Side-chain changes in a minibinder for UspA

A tryptophan projects from a helix of the Actinomycetes universal stress protein UspA, beside a strand rich in valine and isoleucine. This is the site for a 76-residue minibinder. Nothing here is measured; structures and outcomes alike are computed.

Target: MSEENRIVVGVDGSAPSLAALDWALGQAELTGATVEAVTAWEYPAFYSWEGGAISPREFESAASQTVEDAVDRAVDRRSSPPPVRTKVTQGDSAQVLLDTARDAELLVVGSRGHGGFVGALIGSVSHRCTHHSRCPVVIVHAARDTE

Starting binder: MKLRELDEESLEEFLDEIEKSEGPYAIAADKETGKVWYMDEDFSEEDFEELGVPVYVIDGGPSKEIIKSIIEQSLQ

Modelled complex:
């Protein structure tokens, strides 16, 4: 019985991703969903050639801290937040998010995260529209703040 | 850019149309005026910046209920 209603949101610590997280929490409050906040990480090739000063576990720990801090702050701003889980996965950001959101109600991303994720995601979803494992997506483009 | 304003009467017709076409679409909402706009083609990030209101790009054929909830949240 793993038919929980999930909203998956990509979080990379950028302002657009944090706006997407906040929006996803608001959406989950309306639909009764659980939010799954997902961060992908990769071990940069130049660190592996630099003689190992920074280990892959340090990158994983940094990714974990990023998503946990983001969720803690977003939840703290709400009086009745929805249930939230965090997930940290090594891999390409777009692929990680698409795989995680396969059976989800909705995938939510910011308009300008790290890399070209948004463009690749829209193209990937369009090409997959014939599969029963479709991934509905919302890209949140927050208005420019006046302050 | 081609904006279609959505009001209470045109919303149900729009939802029926969007089920037949799976995206991508953009919905822009101004909670100060209560106006909602729809863009189905030929939109860009620069178009979004000119509007000065939140924009939601939707793809992958979400249900009518999901789209309705997106519109509801955007007007709050």
């Amino acid at each position: 019985m793993s038919e929980e209603n999930r909203i998956v949101v990509g979080v990379d610590g950028s302002a657009p991703s944090l706006a997407a997280l906040d929006w996803a929490l608001g959406q989950a409050e309306l639909t009764g969903a659980t939010v799954e906040a997902v961060t992908a990480w990769e071990y940069p090739a130049f660190y592996s050639w630099e003689g190992g000063a920074i280990s892959p576990r340090e990158f994983e720990s940094a990714a974990s801290q990023t998503v946990e801090d983001a969720v803690d702050r977003a939840v703290d701003r709400r009086s009745s937040p929805p249930p939230v889980r965090t997930k940290v996965t090594q891999g390409d950001s777009a692929q990680v998010l698409l795989d995680t959101a396969r059976d989800a109600e909705l995938l939510v991303v910011g308009s300008r995260g790290h890399g070209g994720f948004v463009g690749a995601l829209i193209g990937s979803v369009s090409h997959r529209c014939t599969h029963h494992s479709r991934c509905p997506v919302v890209i949140v483009h927050a208005a420019r703040d006046t302050e | 850019m081609k904006l279609r304003e959505l009001d209470e009467e045109s919303l149900e017709e729009f939802l029926d149309e969007i089920e037949k076409s799976e995206g991508p679409y953009a919905i822009a909402a101004d909670k100060e005026t209560g106006k909602v706009w729809y863009m189905d083609e030929d939109f860009s990030e620069e178009d979004f910046e000119e509007l000065g209101v939140p924009v939601y790009v939707i793809d992958g054929g979400p249900s009518k209920e999901i789209i309705k909830s997106i519109i509801e949240q955007s007007l709050q």

The binder's third strand pairs with the target's strand, with backbone hydrogen bonds from Val55, Val57 and Asp59 to target His141, Ile139 and Val137. Its third helix covers the tryptophan, Trp23, and its second helix meets target His141. Each variant changes binder residues in the parent sequence, the best design so far.

What follows for binding from Tyr56 to Val, Asp59 to Glu, Pro62 to Asp and Gln76 to Trp? A large predicted reduction, with no reliable placement of the binder. In the parent, Tyr56 rests against target Trp23, Val138 and Val140, and Pro62 against target Pro136. A small valine and a charged aspartate may suit these nonpolar surfaces poorly.

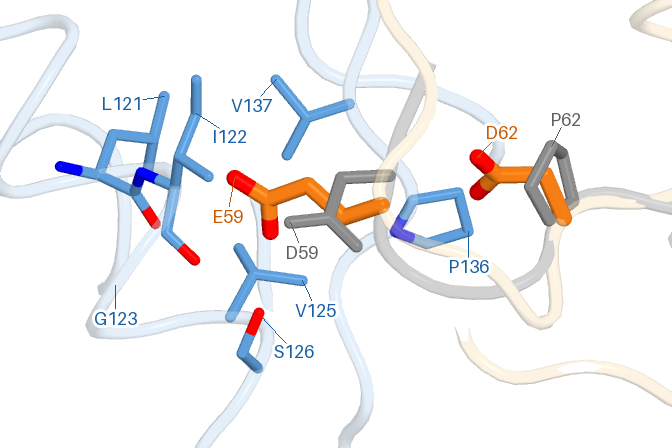
Asp59 to Glu and Pro62 to Asp, overlaid on the parent's pose near target Ser126 and Pro136, with old side chains gray, new ones orange and target residues blue. In every panel, a dashed line is a polar contact in that particular model; the text goes by what most predictions agree on, which may be fewer bonds.

What would you anticipate from Pro54 to Gly, Gly61 to Ala, Ile66 to Arg and Gln73 to Asn? A decline in predicted binding. Arg66 gains a salt bridge to target Glu105, but the binder shifts and Val55 loses its backbone bond to target His141. Flexible glycine just before the strand may loosen the pairing.

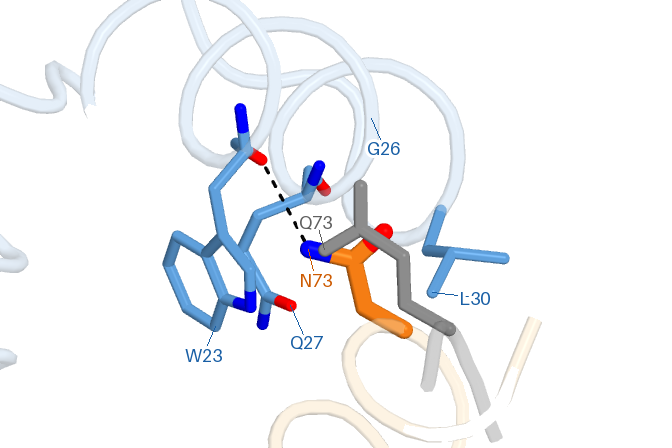
Gln73 to Asn beside target Trp23, Gln27 and Leu30.

Are Glu22 to Asp, Glu49 to Arg, Val53 to Ala and Tyr56 to Pro worth making? Probably not; binding is predicted to fall. Salt bridges to target Arg134 and Arg112 disappear, and Pro56 keeps target Trp23 but misses both valines that tyrosine covers.

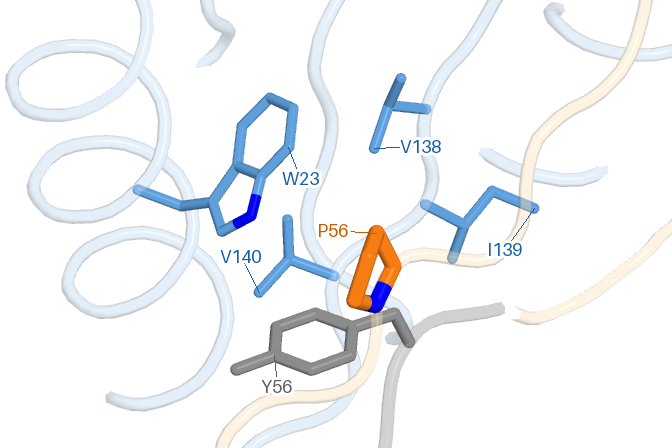
Tyr56 to Pro beside target Trp23, Val138 and Val140.

Do Val55 to Gln and Tyr56 to Leu help or harm? They harm predicted binding severely, leaving no dependable pose. Both lie in the pairing strand, where glutamine favors strand geometry less than valine does, and leucine may cover target Trp23 less well than a flat ring.

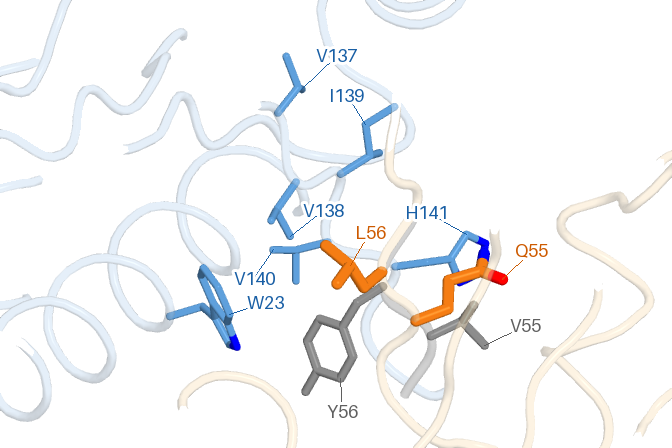
Val55 to Gln and Tyr56 to Leu, overlaid on the parent's pose near target Trp23 and His141.

How do Glu45 to Lys, Glu49 to Ser, Val55 to Pro and Tyr56 to Ala look? Very poor: modelled binding deteriorates sharply and the pose is uncertain. Serine cannot keep the salt bridge to target Arg112, proline lacks the amide hydrogen used in strand pairing, and alanine removes the ring. Any of these could contribute.

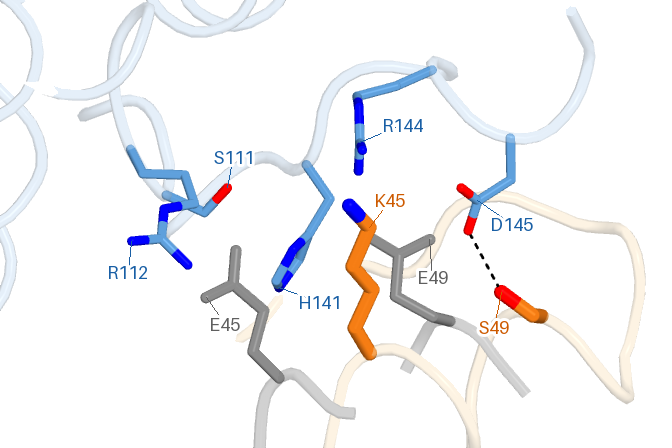
Glu45 to Lys and Glu49 to Ser near target Arg112 and His141.

What is the consequence of Glu45 to Asp, Val57 to Ala, Ile70 to Val and Gln73 to Phe? Greatly reduced predicted binding, without a trustworthy arrangement. The side chains facing target His141, Ile139 and Trp23 shrink, and phenylalanine cannot reproduce glutamine's hydrogen bonds to target Gln27.

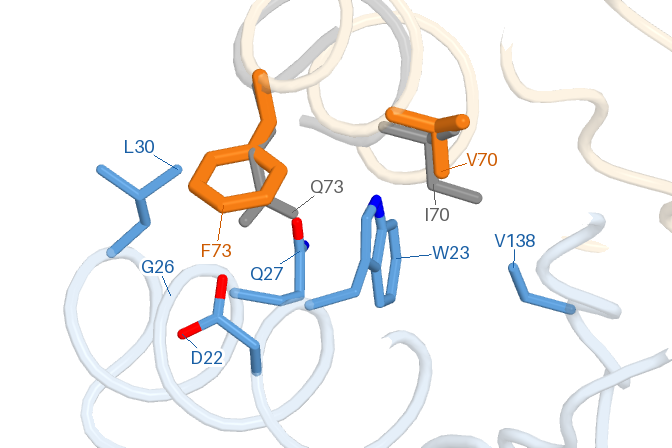
Gln73 to Phe and Ile70 to Val near target Trp23, Gln27 and Val138.

If you try Glu22 to Val and Ile70 to Phe, what should you expect? A steep computed decline. Phe70 reaches target Val138 as well as Trp23, but the binder moves and the salt bridge to target Arg134 is gone. The ring may be too bulky for this space.

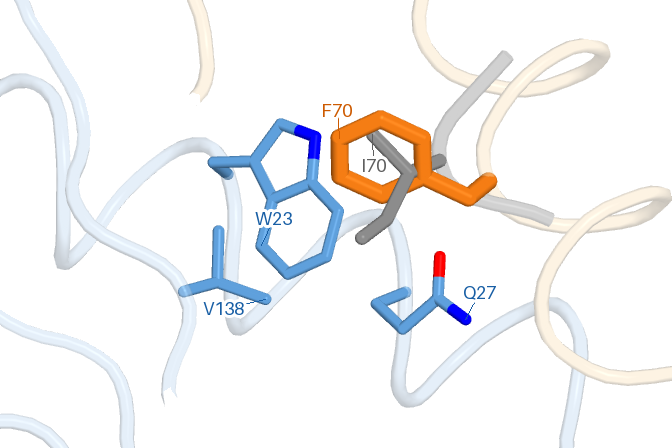
Ile70 to Phe beside target Trp23, Gln27 and Val138.

Is it worth combining Phe48 to Asn, Tyr56 to Val, Asp59 to Leu and Ile66 to Arg? Probably not; predicted binding drops a long way, and no clear pose emerges. The rings that meet target His141 and Trp23 are both removed, and leucine cannot make aspartate's hydrogen bond to target Ser126.

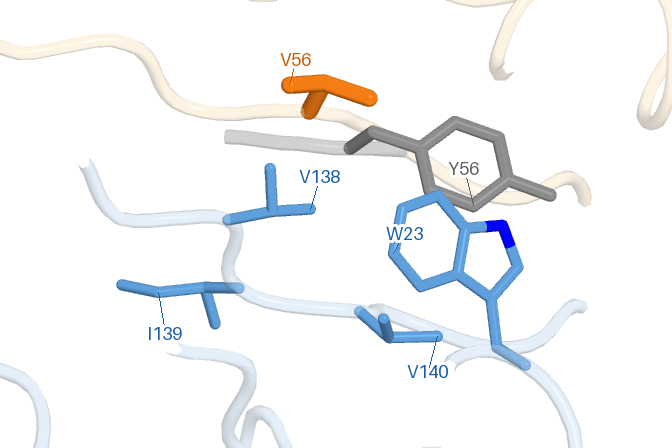
Tyr56 to Val, overlaid on the parent's pose near target Trp23, Val138 and Val140.

Are Asp59 to Asn and Ile66 to Gln helpful or harmful? Harmful, in the prediction. Asn59 keeps the strand pairing but trades target Ser126 for Thr130, while Gln66 replaces packing against target Glu105 with a bond to its backbone. These bonds may not repay the cost of taking polar groups out of water.

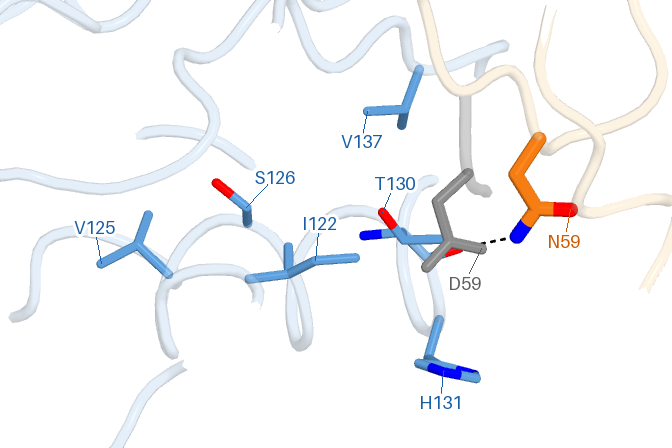
Asp59 to Asn near target Ser126, Thr130 and Val137.

What is the outlook for Ile58 to Asp, Gly61 to Gln, Ser69 to Leu and Gln73 to Met? Much weaker predicted binding, with the binder's position unresolved. Neither Leu69 nor Met73 can preserve the hydrogen bonds to target Gln27. Ile58 only grazes the target, so a charge there may instead disturb the binder's own fold.

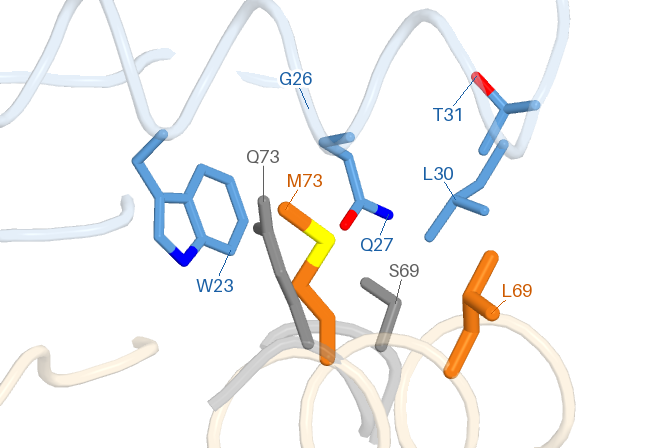
Gln73 to Met and Ser69 to Leu near target Gln27, Leu30 and Thr31.

What do Phe48 to Met and Asp59 to Ser do to binding? They leave it essentially unaltered in the model, so the parent sequence stays. Met48 adds target Leu121 to the His141 contact, while Ser59 keeps the backbone pairing but loses target Ser126. Gain and loss may cancel, or both may be minor.

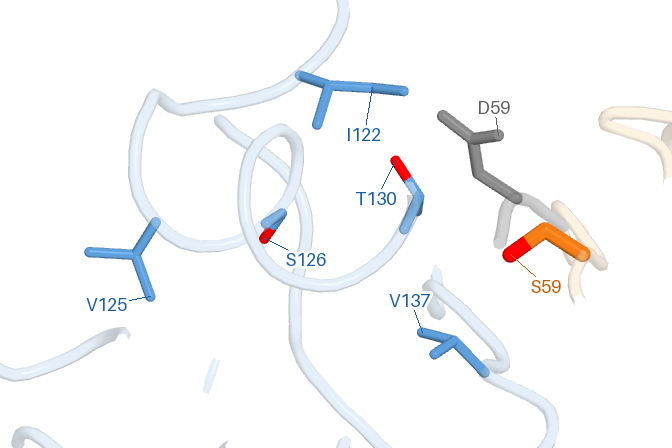
Asp59 to Ser near target Ser126, Thr130 and Val137.

What would you expect of Val53 to Leu and Gln73 to Asn? A predicted improvement, and this variant becomes the parent sequence. The shorter Asn73 bonds to the backbone of target Trp23 instead of that of Gln27, keeping its other Gln27 bond and its packing. Binder Ile70 gains target Val138, though Asp59 loses target Ser126. Leu53 only brushes the target, but the two changes cannot be credited separately.

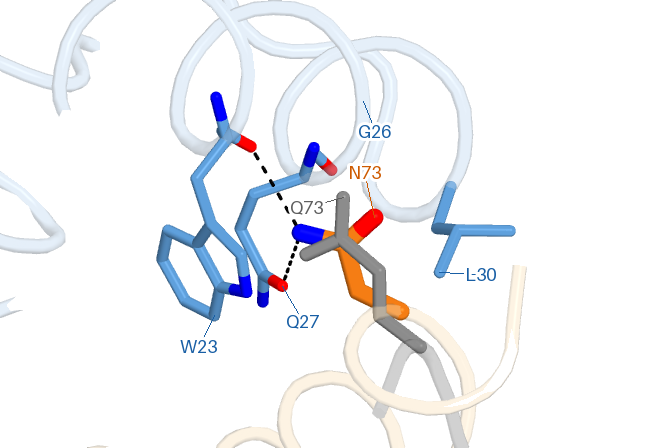
Gln73 to Asn among target Trp23, Gly26, Gln27 and Leu30.

Would Phe48 to Thr, Asp59 to Glu, Gly60 to Tyr and Asn73 to Tyr pay off? Probably not; a large fall is predicted, with no credible pose. Tyrosines may crowd the places where glycine skirts target Pro136 and asparagine fits against the target helix, while threonine offers target His141 less surface.

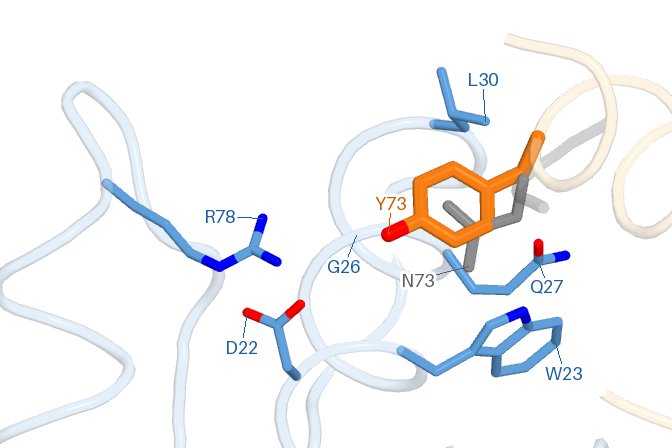
Asn73 to Tyr near target Trp23, Gln27 and Arg78.

Do Asp59 to Ser and Asn73 to Arg help or hurt? They hurt predicted binding. Arg73 retains hydrogen bonds to target Trp23 and Gln27 but approaches target Arg78, which may repel it. Along the same binder helix, Ile66, Ile70 and Glu72 lose packing contacts, and Ser59 on the strand gives up target Val125.

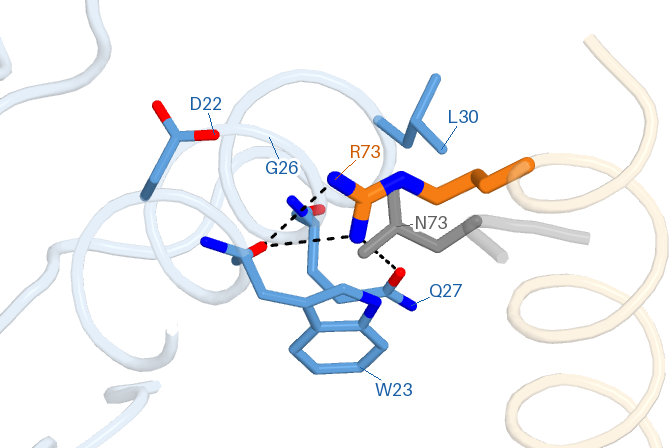
Asn73 to Arg near target Trp23, Gln27 and Leu30.

How do Glu22 to Arg, Val57 to Ile, Asp59 to Ser and Ser69 to Thr look? Promising: modelled binding improves, and all four enter the parent sequence. Thr69 keeps the bond to target Gln27 and adds packing against Leu30 and Thr31, plausibly through its extra methyl group. Ile57 and Ser59 preserve the strand pairing, and Arg22 hardly reaches the target. No single change is isolated.

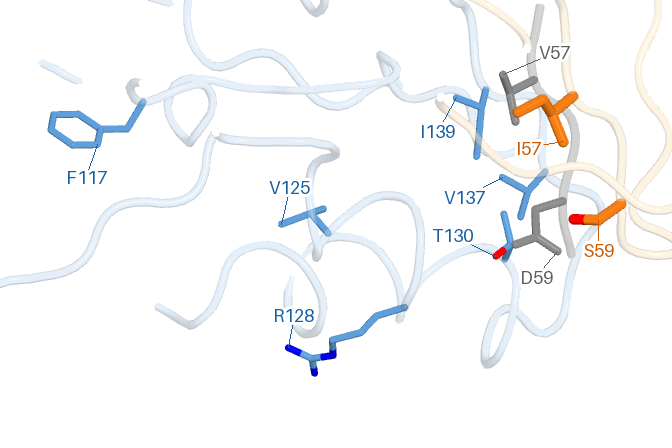
Val57 to Ile and Asp59 to Ser near target Val125, Val137 and Ile139.

What results from Met1 to Pro, Lys20 to Gly, Phe48 to Ile and Ser74 to Ala? Enhanced predicted binding, so these are carried forward too. Ile48 meets target Leu121 as well as His141, and binder Glu45 and Ile57 gain target Leu121 and Ile122, respectively. Better cover of this nonpolar loop may outweigh losing Ser74's hydrogen bond to target Trp23. Binder positions 1 and 20 make no lasting contact.

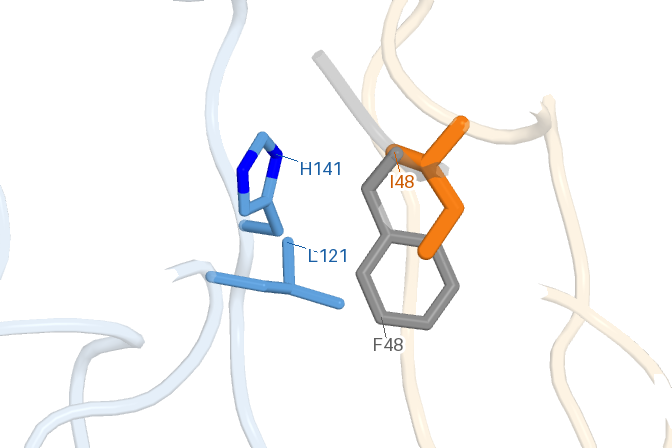
Phe48 to Ile beside target Leu121 and His141.

What would you anticipate from Ile58 to Leu and Ala74 to Glu? A large decline in predicted binding. Neither position has much target contact before or after, so direct contacts do not explain it. Despite some gains elsewhere, binder Tyr56, Ile66 and Thr69 lose their links to target Val138, Glu105 and Gln27.

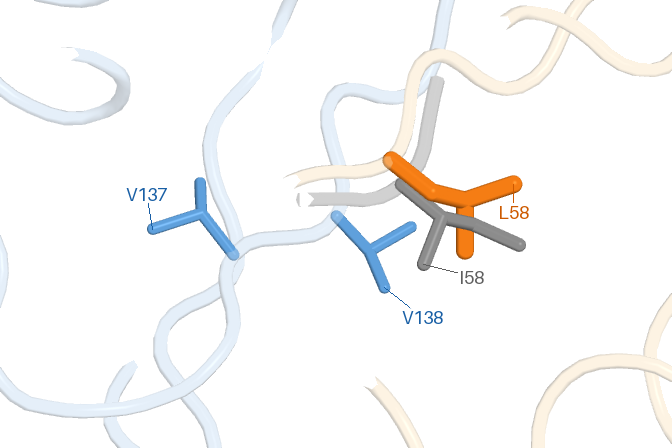
Ile58 to Leu beside target Val137 and Val138.

Are Ile66 to Leu and Glu72 to Lys worthwhile? Not for binding; no real difference is expected, and neither is kept. Leu66 exchanges target Glu105 for Pro136, and Lys72 rests against target Leu30, which glutamate only skims.

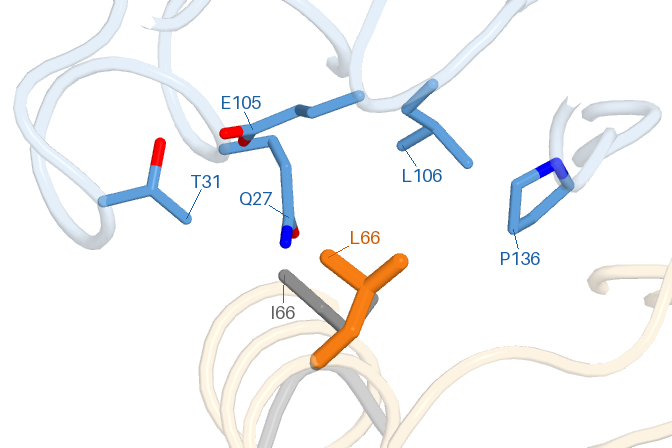
Ile66 to Leu near target Glu105, Leu106 and Pro136.

Do Glu45 to Phe, Ile57 to Val, Gly61 to Val and Ile66 to Met help or harm? They harm predicted binding. Phe45 lies against target Leu121 and Ile122 but lacks glutamate's bond to the Leu121 backbone. Val57 loses target Ile122 and Ile48 loses target Leu121, suggesting a poorer fit to this loop. Val61 and Met66 keep the earlier contacts.

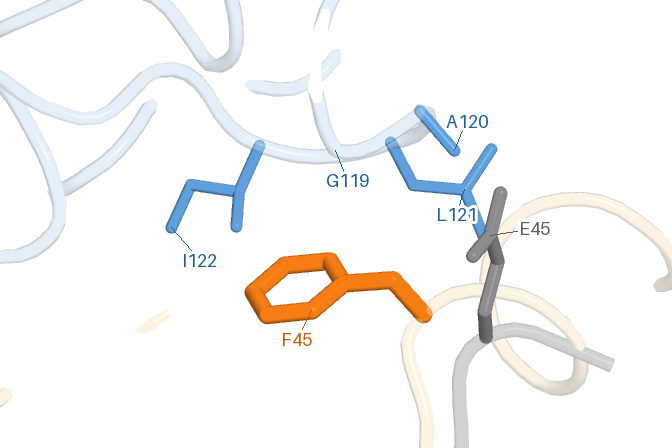
Glu45 to Phe beside target Ala120, Leu121 and Ile122.

The best design, predicted to bind far better than the start, carries Met1 to Pro, Lys20 to Gly, Glu22 to Arg, Phe48 to Ile, Val53 to Leu, Val57 to Ile, Asp59 to Ser, Ser69 to Thr, Gln73 to Asn and Ser74 to Ala.

Its sequence: PKLRELDEESLEEFLDEIEGSRGPYAIAADKETGKVWYMDEDFSEEDIEELGLPVYIISGGPSKEIIKTIIENALQ

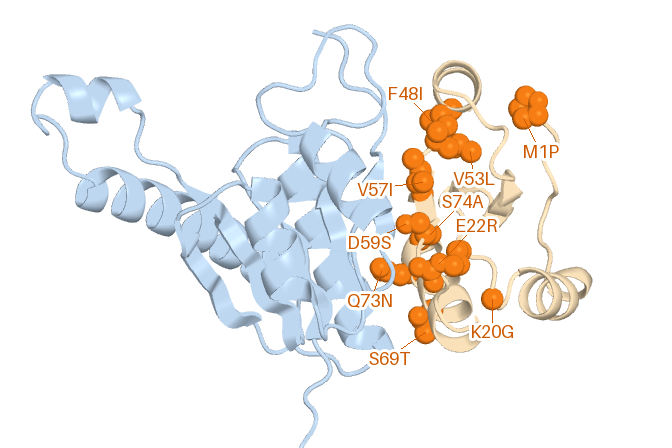
The final complex, with the target pale blue, the binder pale orange and side chains that differ from the start as orange spheres.

The predictions favor a binder strand paired with target Val137, Ile139 and His141, carrying tyrosine at 56 to span target Trp23, Val138 and Val140, and a branched nonpolar residue at 57. Serine suffices at 59. Against the target helix they favor isoleucine at 70 and compact side chains that both pack and hydrogen bond, Thr69 and Asn73. At the target's Leu121 loop they favor nonpolar Ile48 alongside a hydrogen bond acceptor, Glu45, while binder Pro62 and an aliphatic residue at 66 cover the area around target Pro136 and Glu105.

Because the changes come in groups, these preferences are inferences. The predictions argue against replacing binder Tyr56 or Ile58, putting proline in the pairing strand, placing aromatic rings at 70 or 73, and bringing positive charge near target Arg78.